# Side-chain requirements for a nanobody against a Fructobacillus WGR domain

A surface built largely from β-strands poses a mixed chemical problem: a binder has to cover exposed hydrophobic side chains while satisfying the backbone groups and charges between them. The target here is such a surface on a WGR domain-containing protein from Fructobacillus, and the binder is a 119-residue nanobody. All structures and binding outcomes below come from computation, and none is measured.

Target sequence: MANEADIRAIVQTIEPLFKKLHNTLYEIILVDIEKKQTINVFFEWGRIGHATISRQVKAVSYRSEQEKASFLKALKAKTPLPISWQ

Starting nanobody: QVQLVESGGGLVQPGGSLRLSCAASGSISSIYATGWYRQAPGEQRESVASMTGDGDIKYADSVKGRFTISRDNAKNTVALQMNSLKPEDTAVYYCHAMLERGEYYFRYWGQGTQVTVSS

Folding the sequences together gives this model.
Amino acid sequence: MANEADIRAIVQTIEPLFKKLHNTLYEIILVDIEKKQTINVFFEWGRIGHATISRQVKAVSYRSEQEKASFLKALKAKTPLPISWQ
Amino acid sequence: QVQLVESGGGLVQPGGSLRLSCAASGSISSIYATGWYRQAPGEQRESVASMTGDGDIKYADSVKGRFTISRDNAKNTVALQMNSLKPEDTAVYYCHAMLERGEYYFRYWGQGTQVTVSS
Repeated sequence: MANEADIRAIVQTIEPLFKKLHNTLYEIILVDIEKKQTINVFFEWGRIGHATISRQVKAVSYRSEQEKASFLKALKAKTPLPISWQ
Repeated sequence: QVQLVESGGGLVQPGGSLRLSCAASGSISSIYATGWYRQAPGEQRESVASMTGDGDIKYADSVKGRFTISRDNAKNTVALQMNSLKPEDTAVYYCHAMLERGEYYFRYWGQGTQVTVSS
């Protein structure tokens, strides 16, 4: 519940970018900026074997490691895309 | 375009040390983040250590206290000091750089350097 609006915004922002092109990998990349307690969320895509392109789709604040873990769990439940930390 | 070249891999015994280096060529004035990933055979790649352009550093839990990432802006290099190496650290290590260009970010990868930890 606490992260529902952020999750919805992430999914909605990704939707027009997710072209599902042939031979293209799509992934969500999370960058944890610990000194700001903020996760920068990127949608990344690229052809196999080439440099990849991404856009930042959201910045999500957290107050604890538990809140960060809850955000990750909630995001995984709402998208089939691979998610990894940078 | 940016090219990244890793060096410093090799074979070491458990408990040993290696220092990986990543030299960048091309324009890197807009680095958002840089760091090291690794991938062992049959496994997914994982981020080992990363640093943002303003110096915020993160490590994977499995390497904290043993690995240290650093950046030498004068030499345009990023290094990974790996101490107390374990067989589980055996992998191909890739450096990467993520550059900001307007609304988009571009990630470049090196070709990888093999690290083997074996008795």

Residues are numbered sequentially along each chain, without an antibody numbering scheme. Each candidate carries one or two binder swaps and is compared with the parent sequence, the best design up to that point.

## Aromatic residues of CDR1 and CDR3

For binding to the target, the pair Y32F and Y105W is predicted to be strongly detrimental. In the parent, binder Y32 in CDR1 lies against target V31 and F42 and hydrogen-bonds to target N40. Binder Y105 in CDR3 also rests on target F42, while its backbone pairs with that of target S54. The candidate has no reliable pose, so the lost hydroxyl at 32 and the bulkier ring at 105 remain equally possible causes.

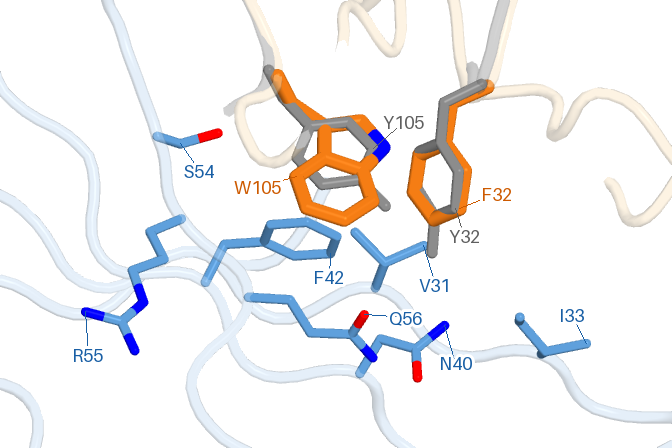
Binder swaps Y32F and Y105W near target V31, N40, F42 and S54, with old side chains gray, new ones orange and target residues blue. Throughout, dashed lines are the polar contacts of just the one model drawn; the text goes by what most predictions agree on, which may be fewer bonds.

Per the model, Y104K probably impairs recognition of the target. The CDR3 tyrosine lies against target W45, I53 and R55, whereas lysine only grazes target I53 and S54. A flexible cation is likely a poor substitute for a flat ring beside hydrophobic groups and an arginine.

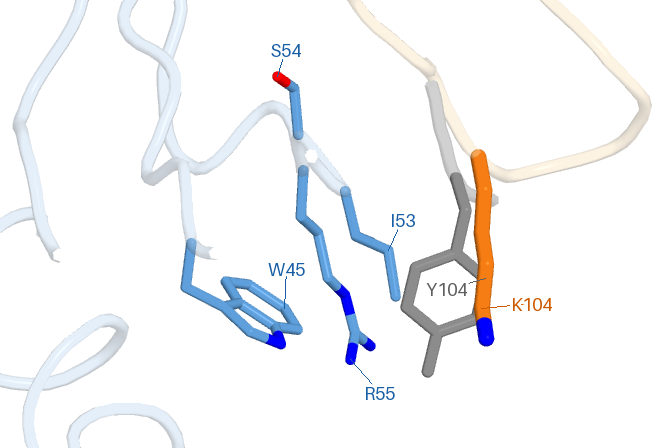
Binder swap Y104K with target W45, I53, S54 and R55.

For this binder, Y105L is expected to hinder binding severely. The parent's ring contact with target F42 and backbone bond to target S54 give way to a complex that cannot be placed with confidence. Hydrophobicity alone appears insufficient here.

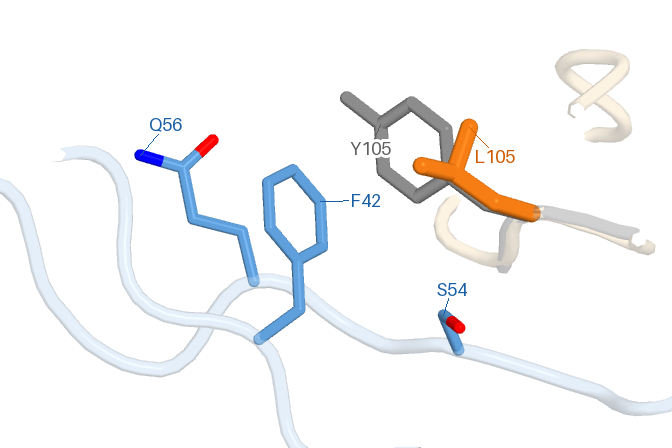
Binder swap Y105L with target F42, S54 and Q56.

Introducing Y105S is predicted to lower binding sharply, and again no dependable pose emerges. Serine offers a hydroxyl but no ring to set against target F42. Either replacement could in principle still bond to target S54 through its backbone, which suggests that the ring helps hold this segment in place.

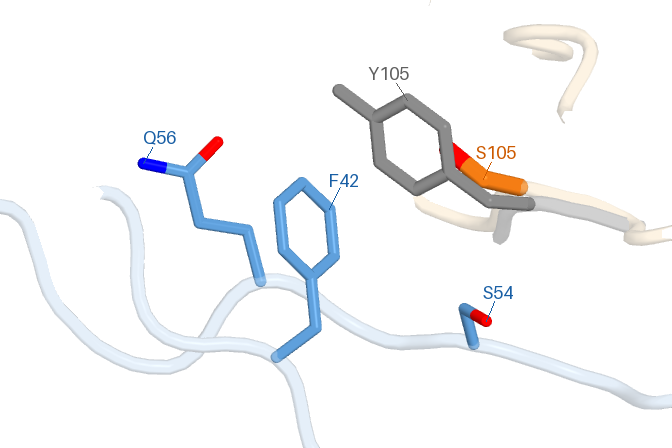
Binder swap Y105S with target F42, S54 and Q56.

With the parent sequence as the baseline, A33S with Y105F raises predicted affinity. Binder F105 preserves both the contact with target F42 and the backbone pairing with target S54, so the tyrosine hydroxyl appears dispensable. In CDR1, serine turns alanine's simple contact with target Q86 into a hydrogen bond, although binder S50 loses its bond to that residue's backbone and binder K58 its salt bridge to target E34. Neither swap can take sole credit, and both enter the parent sequence.

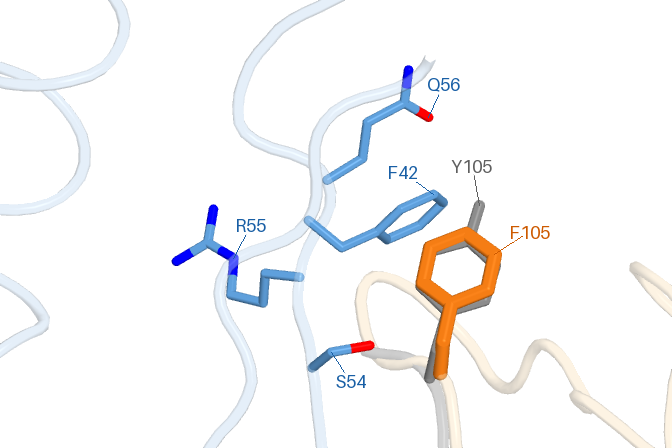
Binder swap Y105F with target F42, S54, R55 and Q56.

## The CDR3 loop and its surroundings

In the E100P variant, modelled recognition of the target is better. Neither glutamate nor proline makes a persistent target contact from this CDR3 position. Elsewhere, binder S47 and S50 settle against target Q86, and binder K58 trades a hydrogen bond to the backbone of target D32 for a salt bridge with it. Proline may act indirectly by restricting the loop's conformation. The swap is carried forward.

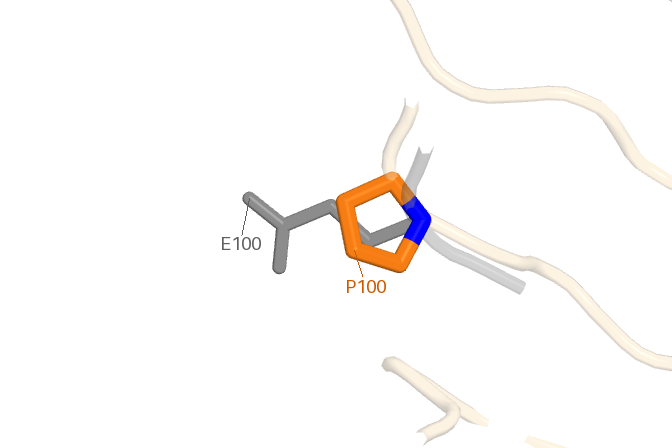
Binder swap E100P, with no target residue near enough to be drawn.

For binding to the target, Y32L combined with F105L is computed to be highly detrimental. Binder L32 gives up the tyrosine's contacts with target V31, F42 and N40. Binder L105 keeps the backbone bond and leans on target S54, but leaves target F42. That phenylalanine thus loses its aromatic partners, a plausible cause, although the share due to Y32L is unresolved. The parent is retained.

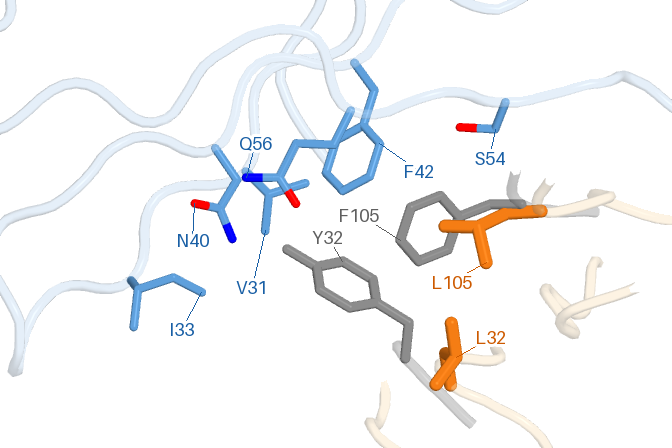
Binder swaps Y32L and F105L with target V31, N40, F42 and S54.

Per the model, Y104F with F105Y probably leaves recognition of the target intact. Binder position 104 still covers target W45, I53 and R55, and position 105 still meets target F42 and S54. The rings seem to matter more than which one bears a hydroxyl. Neither swap is adopted.

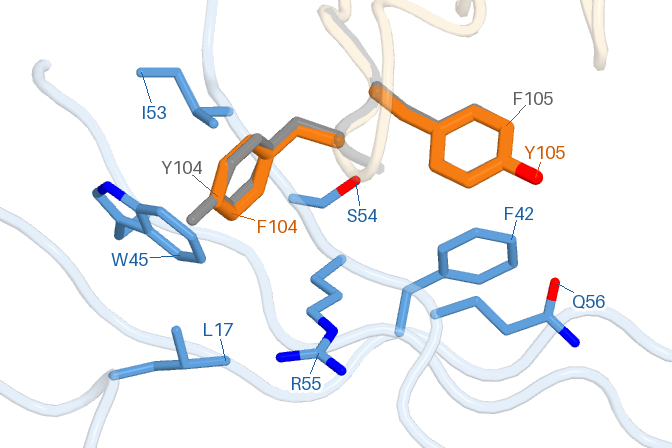
Binder swaps Y104F and F105Y with target F42, W45, I53, S54 and R55.

For this binder, F106W is predicted to be binding-neutral. The CDR3 phenylalanine rests on target I53, and tryptophan extends that contact to target A51. The added surface brings no evident return, so F106 stays in the parent.

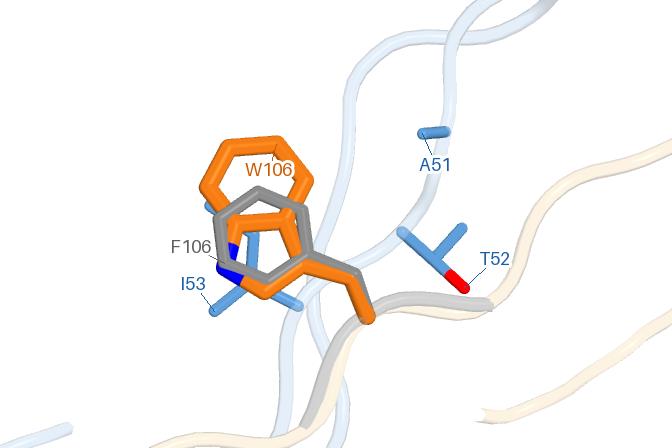
Binder swap F106W with target A51, T52 and I53.

Introducing F106V is expected to raise binding to the target. Valine gives up the contact with target I53 and only brushes target A51 and T52, so direct contacts do not explain the gain. One possibility is that a β-branched residue favors the extended backbone through which binder positions 105 and 107 pair with the target strand. V106 joins the parent sequence.

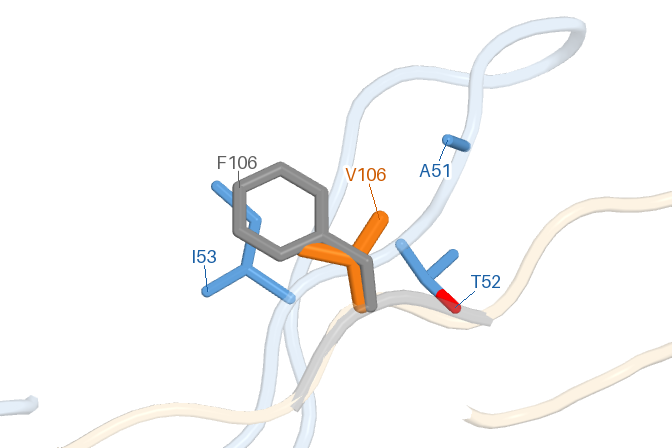
Binder swap F106V with target A51, T52 and I53.

Relative to this parent, H96L lowers predicted affinity by a wide margin. Histidine and leucine alike make only marginal contact with target Q86 from the base of CDR3. The surroundings shift, however: binder S47 and S50 leave target Q86, binder S33 and Y37 pack against it, and Y37 bonds to the backbone of target W85. Histidine may help organize this polar region, but the contacts do not clearly account for so large a loss.

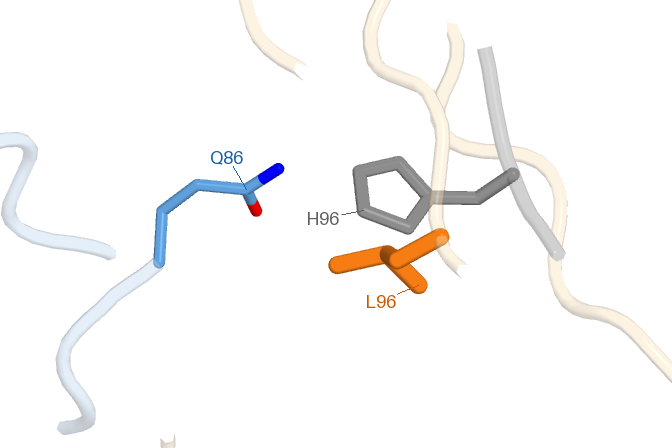
Binder swap H96L beside target Q86.

In the variant carrying F105Y and V106K, computed recognition is essentially unchanged. Binder Y105 keeps the contact with target F42 and the backbone pairing, and adds packing against target S54. Lysine, like valine, only skims target A51 and T52, consistent with position 106 contributing little direct contact. The parent stands.

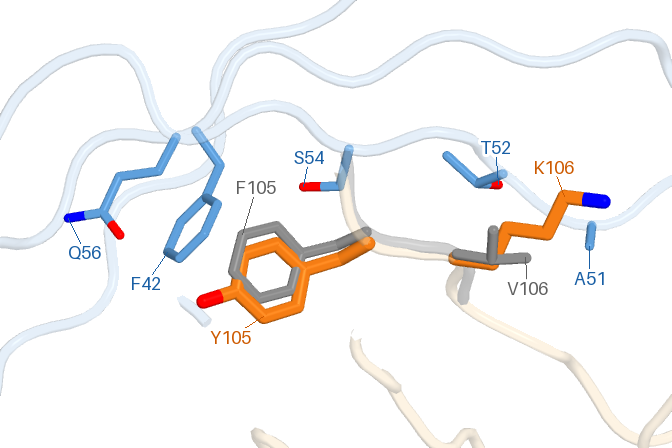
Binder swaps F105Y and V106K with target F42, A51, T52 and S54.

## Polar and charged positions in CDR2 and CDR3

For binding to the target, D54Q with H96T is predicted to be detrimental. Binder D54 in CDR2 lightly touches target K35, as binder H96 does target Q86, and neither replacement holds a stable contact. Binder Y37 gains a hydrogen bond to target Q86. Losing a negative charge near lysine could matter, as could losing the histidine, and this candidate cannot separate them.

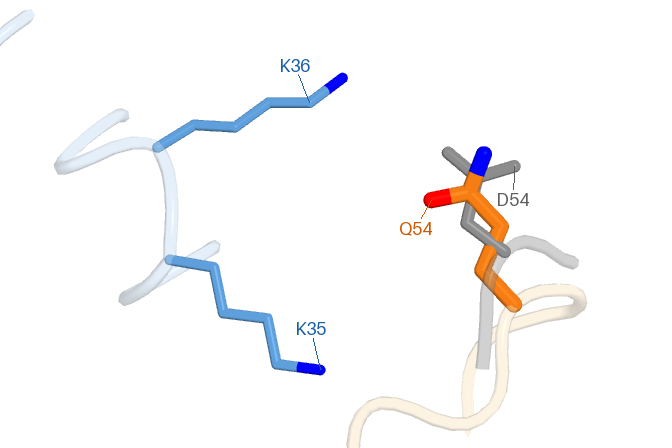
Binder swap D54Q with target K35 and K36.

Per the model, D56N with E103R probably leaves recognition about where it was. Binder D56 lies against target I33 and K35; asparagine keeps the I33 contact and hydrogen-bonds to the backbone of target D32 and E34. Binder E103 has only slight contact with target R55, and arginine places a like charge near it. The swaps may each be tolerated or may offset one another, and neither is kept.

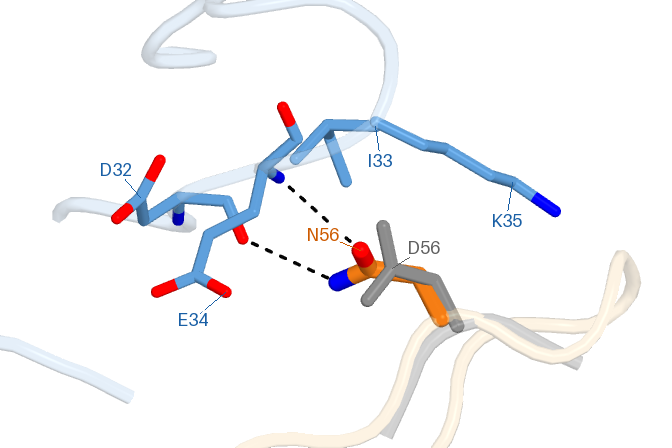
Binder swap D56N with target D32, I33, E34 and K35.

For this binder, R107D is predicted to hinder binding greatly. The CDR3 arginine forms a salt bridge with target E44, hydrogen-bonds to target Q86 and pairs with the backbone of target T52. Aspartate keeps that pairing and adds a hydrogen bond to T52, but loses the bond to Q86 and sets a negative charge beside E44. Binder Y108 also leaves target A51. Turning attraction into repulsion is the likeliest cause.

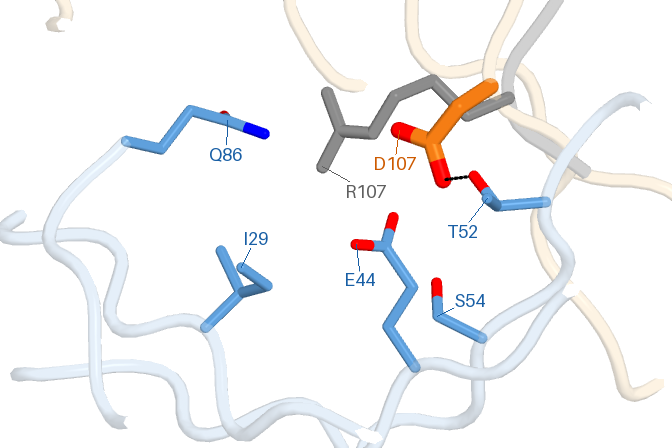
Binder swap R107D with target E44, T52 and Q86.

Introducing D56S and K58N is expected to leave binding intact. Serine retains only faint contact with target I33 and K35, while binder T52 gains contact with target I33. Asparagine replaces the lysine's salt bridges to target D32 and E34 with a hydrogen bond to the D32 backbone, and removes a like charge near target K68. These gains and losses may roughly cancel, and the parent is unchanged.

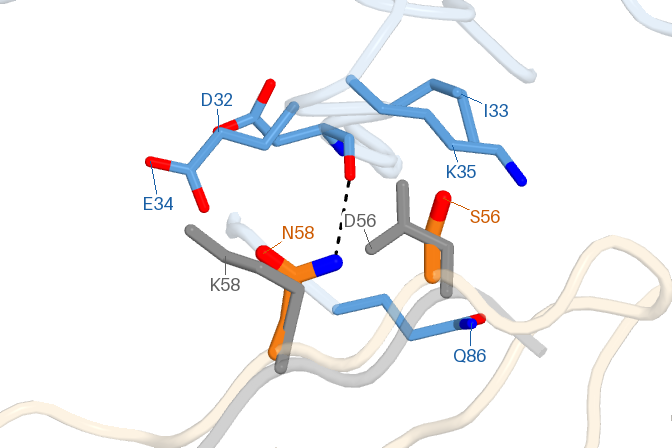
Binder swaps D56S and K58N with target D32, I33, E34 and K35.

## The complete interface

The best design carries A33S, E100P, Y105F and F106V. It is predicted to bind far better than the starting nanobody, with a confidently modelled interface.

Final nanobody: QVQLVESGGGLVQPGGSLRLSCAASGSISSIYSTGWYRQAPGEQRESVASMTGDGDIKYADSVKGRFTISRDNAKNTVALQMNSLKPEDTAVYYCHAMLPRGEYFVRYWGQGTQVTVSS

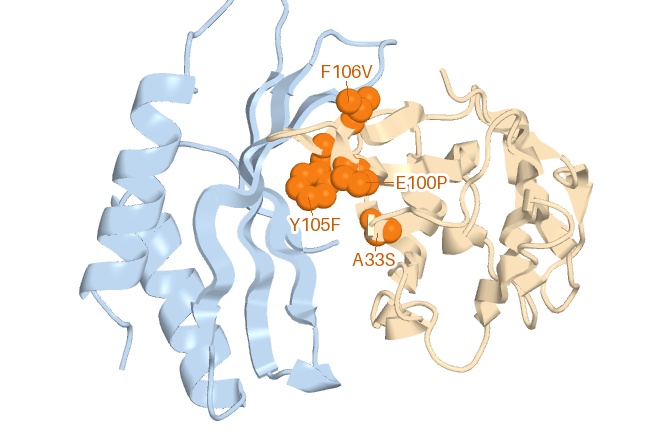
The final complex, with the target pale blue, the binder pale orange and side chains that differ from the start shown as orange spheres.

The predictions favor a CDR3 that pairs its backbone with target T52 and S54 and presents side chains matched to the surrounding surface. Binder position 105 calls for phenylalanine or tyrosine against target F42, position 104 for an aromatic ring over target W45, I53 and R55, and position 107 for arginine beside target E44 and Q86. Binder Y32 and H96 are best retained, though Y32 is only ever changed alongside position 105 and the role of H96 is unclear.

Proline at binder position 100 and valine at 106 are favored despite little or no direct contact, and serine at 33, tested only together with Y105F, offers a hydrogen bond to target Q86. Binder positions 56, 58 and 103 accept other polar residues in the combinations tried. The predictions argue against leucine or serine at binder position 105, lysine at 104, leucine at 96, and an acidic side chain at 107 facing target E44.